The target is a TNase-like domain-containing protein from Rhodospirillales.

Target sequence: MKKGLVATACLLFLVFACSPDGDDGGLTGRACVMDGDTLMIGGTRRHTKCIEGQIVDLWGITAFGLDQLCPHPSGRMIRCGLYAAAQLQAKVKTHEIRCEEKASKFGGVLVAQCFVGDDDIGQYMVANGFAKANAAVTERYTGHEAQARAQRRGMWETGSR

Starting binder sequence: MNAELVQEADFRFKGKEQRLEVYVDRENKEAIVIIKEGDKIVKELRIPYEDLADPEALEKGELDIVPLPDDDDDDFVVIFFKTDDSRDLLII

Backbone model:
Amino acid sequence: MKKGLVATACLLFLVFACSPDGDDGGLTGRACVMDGDTLMIGGTRRHTKCIEGQIVDLWGITAFGLDQLCPHPSGRMIRCGLYAAAQLQAKVKTHEIRCEEKASKFGGVLVAQCFVGDDDIGQYMVANGFAKANAAVTERYTGHEAQARAQRRGMWETGSR
Amino acid sequence: MNAELVQEADFRFKGKEQRLEVYVDRENKEAIVIIKEGDKIVKELRIPYEDLADPEALEKGELDIVPLPDDDDDDFVVIFFKTDDSRDLLII
Repeated sequence: MKKGLVATACLLFLVFACSPDGDDGGLTGRACVMDGDTLMIGGTRRHTKCIEGQIVDLWGITAFGLDQLCPHPSGRMIRCGLYAAAQLQAKVKTHEIRCEEKASKFGGVLVAQCFVGDDDIGQYMVANGFAKANAAVTERYTGHEAQARAQRRGMWETGSR
Repeated sequence: MNAELVQEADFRFKGKEQRLEVYVDRENKEAIVIIKEGDKIVKELRIPYEDLADPEALEKGELDIVPLPDDDDDDFVVIFFKTDDSRDLLII
């Protein structure tokens, strides 16, 4: 049995045990932004709703909640969660998004590391001060948060520094 | 008049003054979201009530606007309607 037949049998017979290099196990599509750390991949926006896609929570980060208020240099409170959602929208636009599943939640929500090309979206959100790193999940983004805070980026402009 | 103005807000976008107006058409069960520059309508959307988390949020809820210009011509406005019980996020 040549390599080709074994590979074919592996794909047909051992899909669960012989997963591809992760390419077919990945999730791809355009994103419908739901908030600063939640996307629907393959979904479409129908006015205020995302429909017909896979809900994905961005792995390893926690964005500010949609109605969360943060201090602004003007002395006013602003909706930093809304700015976080808008920044995520600006990052994803109409690009093809690639997500690598890390976990799943009850209710069919995936937790995934997502990319625009080679750009890690979670890293983008944390490094620019629109999300916190979630060190309980991964330490990947903790350095990016530290830099965003030190440089007073995004919502750290007037906050903990 | 079939549509009633229920919310309005001013905002700046690319150095220009803009006005958001939200109308409800109770007969047709839809919201009409209009963005103006002076007297000129630059954007108009009609949103069926079934596509809103809470149609009453349009009248009684908090309204916030984030106009984020994009570097490559994909400008958008994020509009948020909030009540104690609902959140509606519109991206146009």

All structures and binding outcomes here come from computed models of the complex, not from measurements.

## Mutant 1

What does Leu89→Met do to the starting binder, our first template? Predicted binding is weaker. This strand residue keeps its backbone hydrogen bond to target Arg45 and now touches target Val33, but binder Val66 and Val78 lose contact with target Leu82. That disturbance may outweigh the gain.

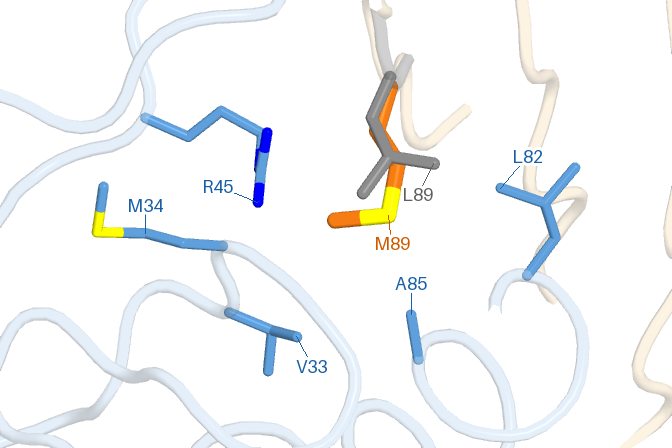
Leu89→Met near target Val33, Met34 and Arg45, with the old side chain gray, the new one orange and target residues blue. Dashes in these pictures mark polar contacts in a single prediction; a bond that most other predictions lack is treated as absent in the text.

## Mutant 2

How does the binder respond to Phe80→Val? It ranks far lower. The phenylalanine reaches from its strand to target Leu66, Asp67, Arg79 and Leu82, and valine may be too short to fill that space. The model cannot place the mutant reliably, so its contacts are unknown.

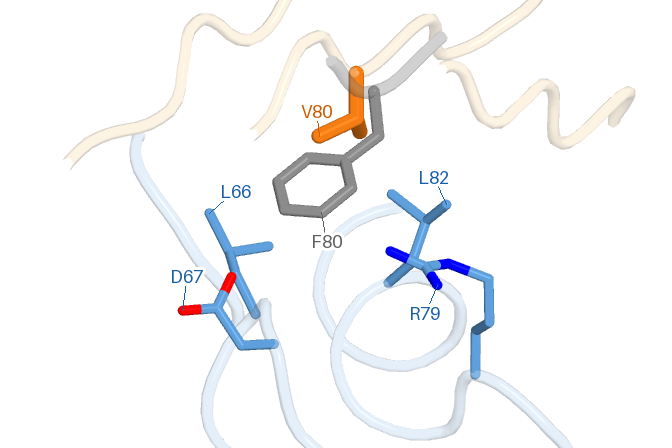
Phe80→Val with target Leu66, Asp67, Arg79 and Leu82.

## Mutant 3

What follows from pairing Val66→Ala with Asp72→Glu? The pair is predicted to boost binding, and this mutant becomes the template. Binder Ala66 still meets Leu82 and Tyr83 on the target helix, while binder Glu72 has no lasting partner. Binder Asp74 gains contact with target Lys93. A smaller side chain at 66 may seat the strand more comfortably, but neither substitution is tested alone.

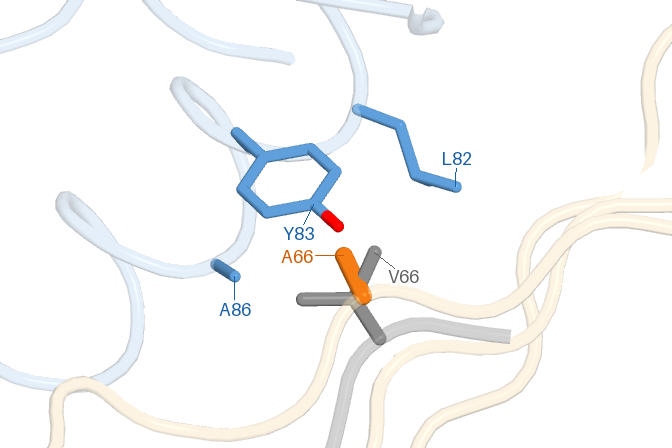
Val66→Ala beside target Leu82, Tyr83 and Ala86.

## Mutant 4

What is the effect of Leu68→Pro, in a binder loop? The mutant ranks higher and is the new template. Both side chains only graze the target. Elsewhere, binder Pro67 gains contact with target Tyr83 and binder Asp74 with target Ala90, although backbone hydrogen bonds to target Thr48 and Lys49 disappear. Proline restricts the backbone, so it may help by positioning its neighbors.

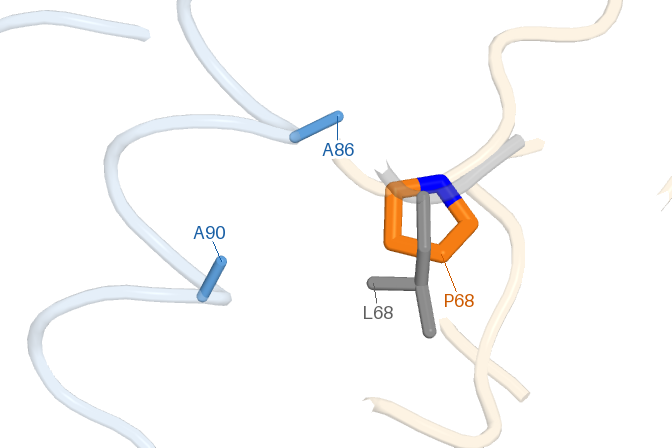
Leu68→Pro near target Ala86 and Ala90.

## Mutant 5

How do Phe76→Ile and Asp88→His fare together? The mutant is predicted to bind worse. Binder Ile76 retains target Gln89 and Ala90 but misses Ala86, which the phenylalanine reaches. Binder His88 only brushes target Thr48, where the aspartate rests against it. Either loss of packing could be responsible.

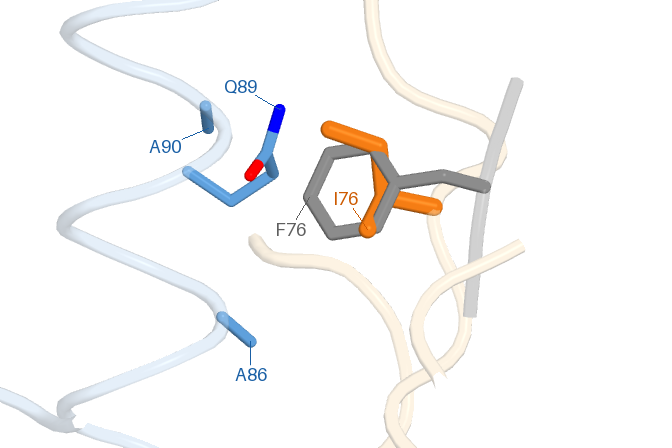
Phe76→Ile with target Ala86, Gln89 and Ala90.

## Mutant 6

What happens with Glu8→Ser and Ala53→Gly? Predicted binding is about the same, and the template stays. Binder position 8 has no stable target contact in either form, and Gly53 gives up only a faint touch on target Lys49. Both positions appear peripheral to the interface.

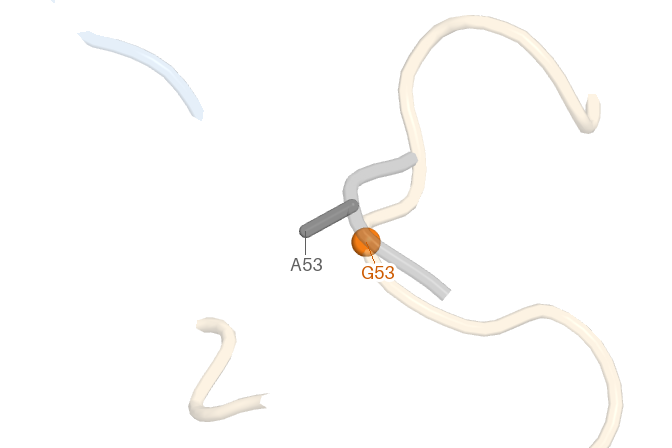
Ala53→Gly, with no target residue near enough to draw.

## Mutant 7

What does Asp88→Phe do? The ranking hardly moves, so the substitution is not kept. Either side chain lies against target Thr48, suggesting that this contact does not need a charge. Around target His47, packing by binder Leu45 appears and a hydrogen bond from binder Asp51 is lost.

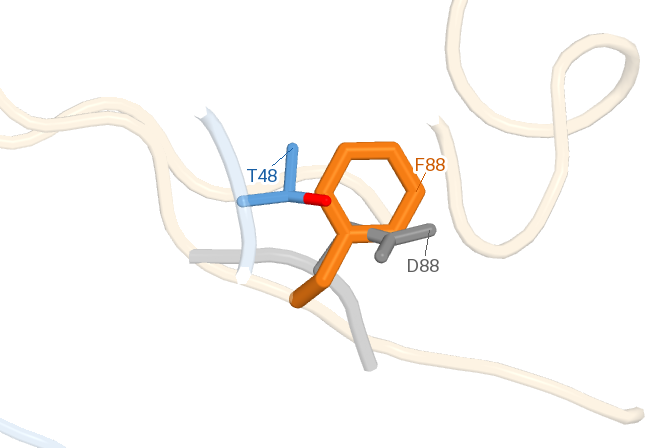
Asp88→Phe beside target Thr48.

## Mutant 8

How does Phe80→Ile compare with the template? It is predicted to bind about equally well, and Phe80 stays. Isoleucine holds on to target Arg79 and Leu82 while losing Leu66 and Asp67. Its extra carbon may supply packing that valine cannot, although valine was tried on a different template.

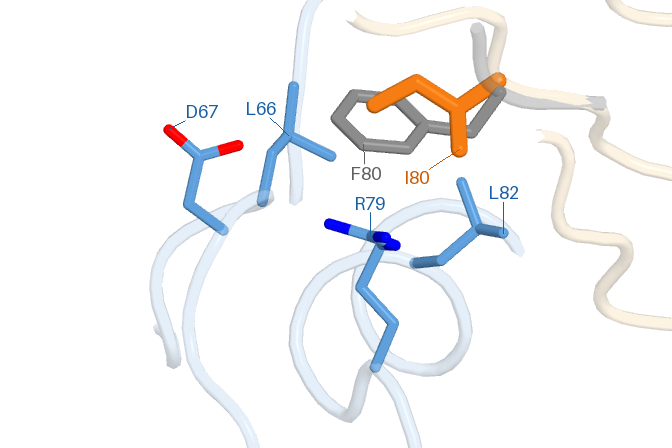
Phe80→Ile with target Leu66, Asp67, Arg79 and Leu82.

## Mutant 9

What comes of combining Arg87→Asp and Ile91→Phe? By the model, this mutant is less likely to bind. Binder Arg87 forms a salt bridge with target Asp67, whereas Asp87 puts two negative charges close together. Binder Phe91 meets the same target residues as isoleucine: Val33, Arg45 and Gln89. Repulsion is a plausible cause, but the bulkier ring could also contribute.

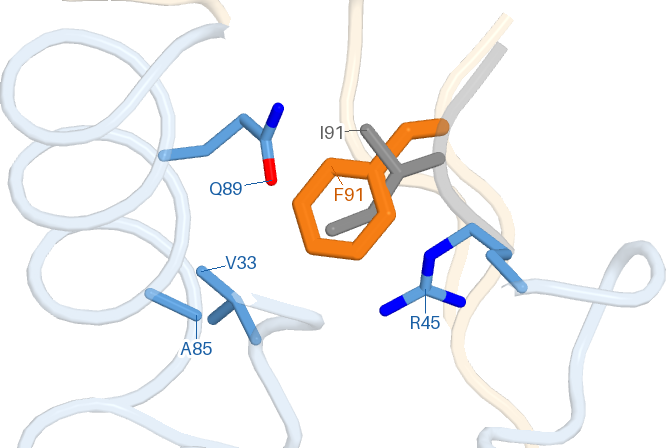
Ile91→Phe near target Val33, Arg45, Ala85 and Gln89.

## Mutant 10

Where do Asp51→Leu and Glu72→Asp leave the binder? It ranks far lower, with no dependable placement on the target. In the template, binder Asp51 hydrogen-bonds to target His47, which a leucine side chain cannot do. Binder position 72 has no stable contact and merely returns to its starting residue. Suspicion therefore falls on Leu51, though its effect is not isolated.

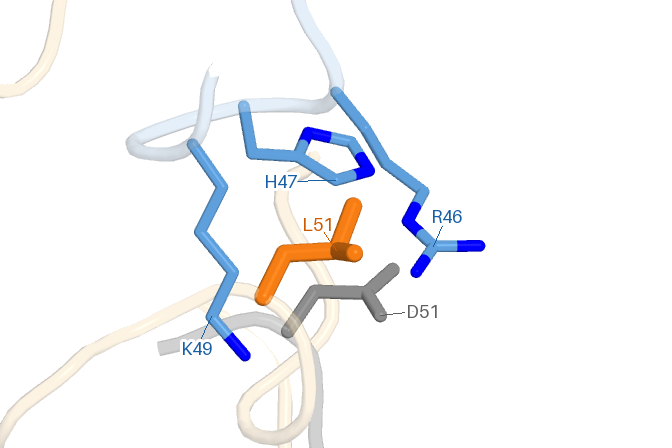
Asp51→Leu, overlaid on the template's pose, near target Arg46, His47 and Lys49.

## Mutant 11

What does Asp64→Glu change? Predicted binding is much weaker. The strand residue keeps its salt bridge to target Arg79 and its packing against target Arg79 and Leu82, and even adds a hydrogen bond to that arginine's backbone. Binder Pro67 loses target Tyr83. The longer side chain may shift the strand, but the contacts do not explain so large a drop.

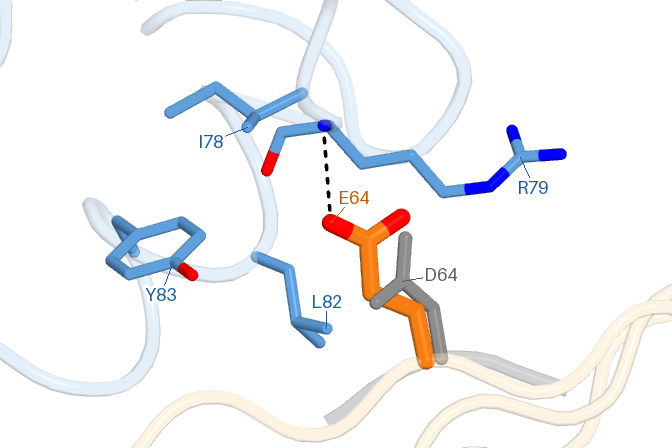
Asp64→Glu with target Ile78, Arg79, Leu82 and Tyr83.

## Mutant 12

How does the binder fare with Pro69→Lys and Phe80→Tyr? It is predicted to bind better, and both substitutions enter the template. Binder Tyr80 preserves the ring's packing and adds a hydrogen bond to target Asp67, a good partner for a hydroxyl group. Binder position 69 trades packing against target Gln87 and Ala90 for a backbone hydrogen bond to Gln87. Either new bond, or both, may account for the gain.

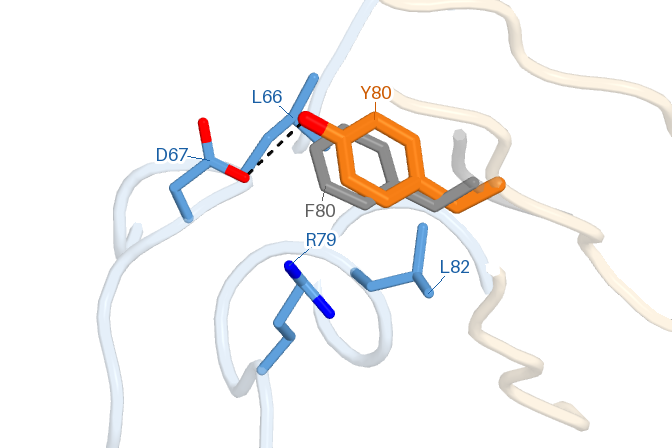
Phe80→Tyr among target Leu66, Asp67, Arg79 and Leu82.

## Mutant 13

What is the result of Asp64→Gly with Asp74→Ser? The pair is predicted to diminish binding. Binder position 64 loses its salt bridge to target Arg79, and position 74 loses its bridge to target Lys93. The small, neutral replacements scarcely reach the target. Charge pairing probably matters here, though the cost cannot be divided between the two sites.

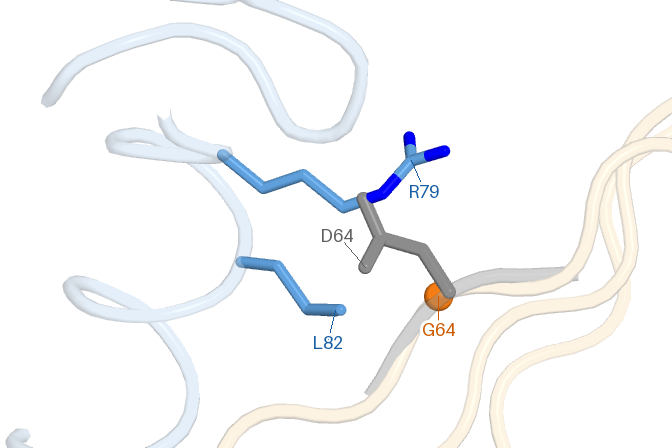
Asp64→Gly near target Arg79 and Leu82.

## Mutant 14

What happens when Tyr80→Phe accompanies Leu89→Lys? The mutant is far less likely to bind, by the model, which finds no convincing arrangement for the complex. Phenylalanine lacks the hydroxyl for bonding to target Asp67, and lysine may bring a charge into largely nonpolar surroundings. Earlier templates accommodate Phe80, which casts doubt on the lysine without proving it responsible.

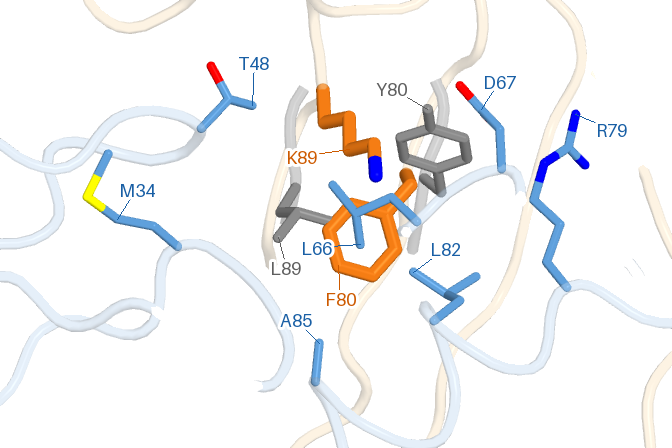
Leu89→Lys and Tyr80→Phe, overlaid on the template's pose, near target Met34, Leu66, Asp67 and Leu82.

## Mutant 15

How does Leu89→Met behave on the current template? It ranks lower, as it does on the starting binder. The backbone hydrogen bond to target Arg45 persists, and methionine adds packing against target Met34 and Leu66. These contacts do not explain the decline, and they show that touching more of the target need not improve a prediction.

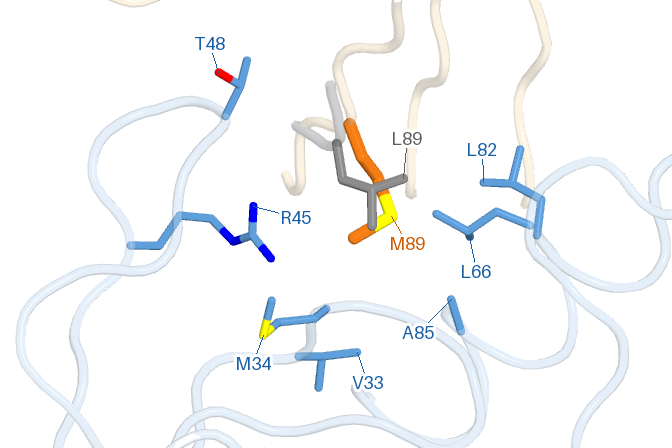
Leu89→Met with target Val33, Met34, Arg45 and Leu66.

## Mutant 16

What does Asp88→Phe do on the current template? Predicted binding is again essentially unchanged, and Asp88 stays. Contact with target Thr48 survives. Binder Asp51 gains a backbone hydrogen bond to that threonine while binder Phe76 loses target Ala86, changes that may offset each other.

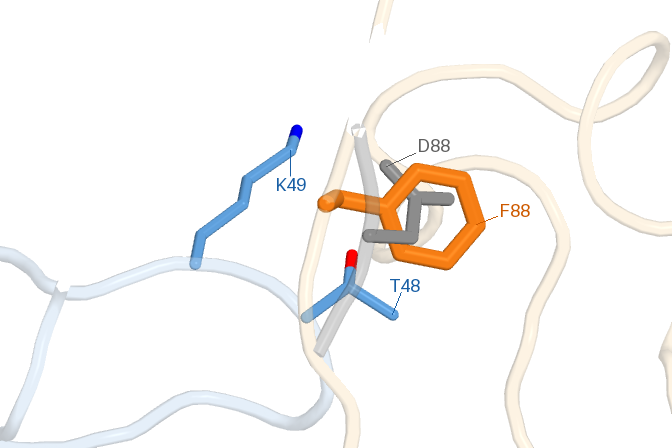
Asp88→Phe near target Thr48 and Lys49.

## Mutant 17

What follows from Asp64→Tyr? The mutant is predicted to bind much worse. Tyrosine touches and hydrogen-bonds to target Arg79, but gives up the salt bridge and the contact with target Leu82. Binder Tyr80 also loses its packing against that arginine. Taken with glutamate and glycine, this suggests that position 64 needs both a negative charge and a short reach.

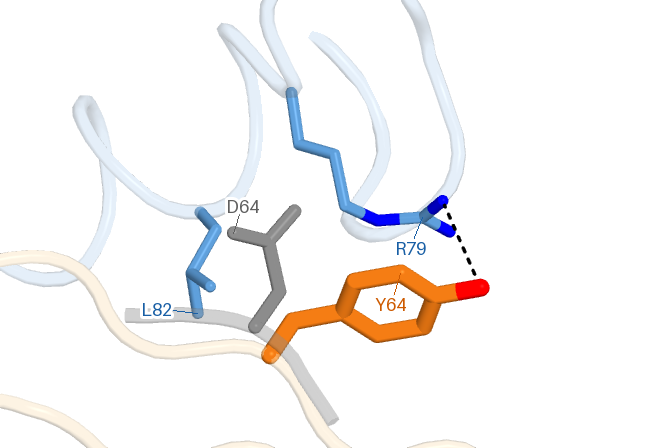
Asp64→Tyr beside target Arg79 and Leu82.

## Mutant 18

What if Ala66→Val and Tyr80→Phe restore two starting residues? The mutant ranks far lower. Both positions keep their packing partners, but the hydrogen bond to target Asp67 goes, as does the backbone bond between binder Lys69 and target Gln87. The result fits a preference for Ala66, Tyr80 or both, without separating them.

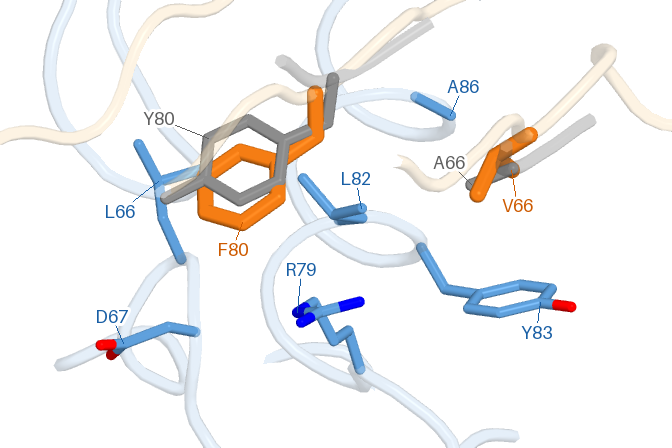
Tyr80→Phe and Ala66→Val with target Asp67, Arg79, Leu82 and Tyr83.

## The final design

The best design is mutant 12, which ranks far higher than the start and has a confidently predicted interface. It carries Val66→Ala, Leu68→Pro, Pro69→Lys, Asp72→Glu and Phe80→Tyr.

Final binder sequence: MNAELVQEADFRFKGKEQRLEVYVDRENKEAIVIIKEGDKIVKELRIPYEDLADPEALEKGELDIAPPKDDEDDDFVVIYFKTDDSRDLLII

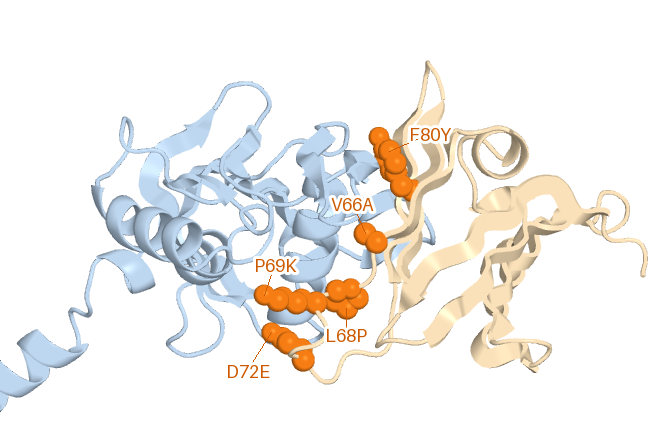
The final complex, with the target pale blue, the binder pale orange and side chains that differ from the start as orange spheres.

## What the predictions favor

Along the target helix from Leu82 to Ala90, the predictions favor nonpolar packing by binder Ala66, Pro67, Phe76 and Val78, with Pro68 perhaps shaping the loop. Acidic residues flank this patch: binder Glu62 and Asp64 pair with target Arg79, and binder Asp74 with target Lys93. Aspartate outranks every alternative tried at 64.

Binder position 80 appears to need a sizable side chain. The best design uses tyrosine, which joins binder Lys82 in engaging target Asp67. At the target segment from Arg45 to Thr48, binder Asp51 provides polar contacts, Leu89 a backbone hydrogen bond, and Ile47, Leu90 and Ile91 packing. Binder position 88 accepts either aspartate or phenylalanine.

The predictions argue against replacing binder Asp64, shrinking position 80 to valine or putting methionine at 89. With less certainty, because the evidence comes from paired substitutions, they also disfavor leucine at 51, lysine at 89 and a negative charge at 87 facing target Asp67.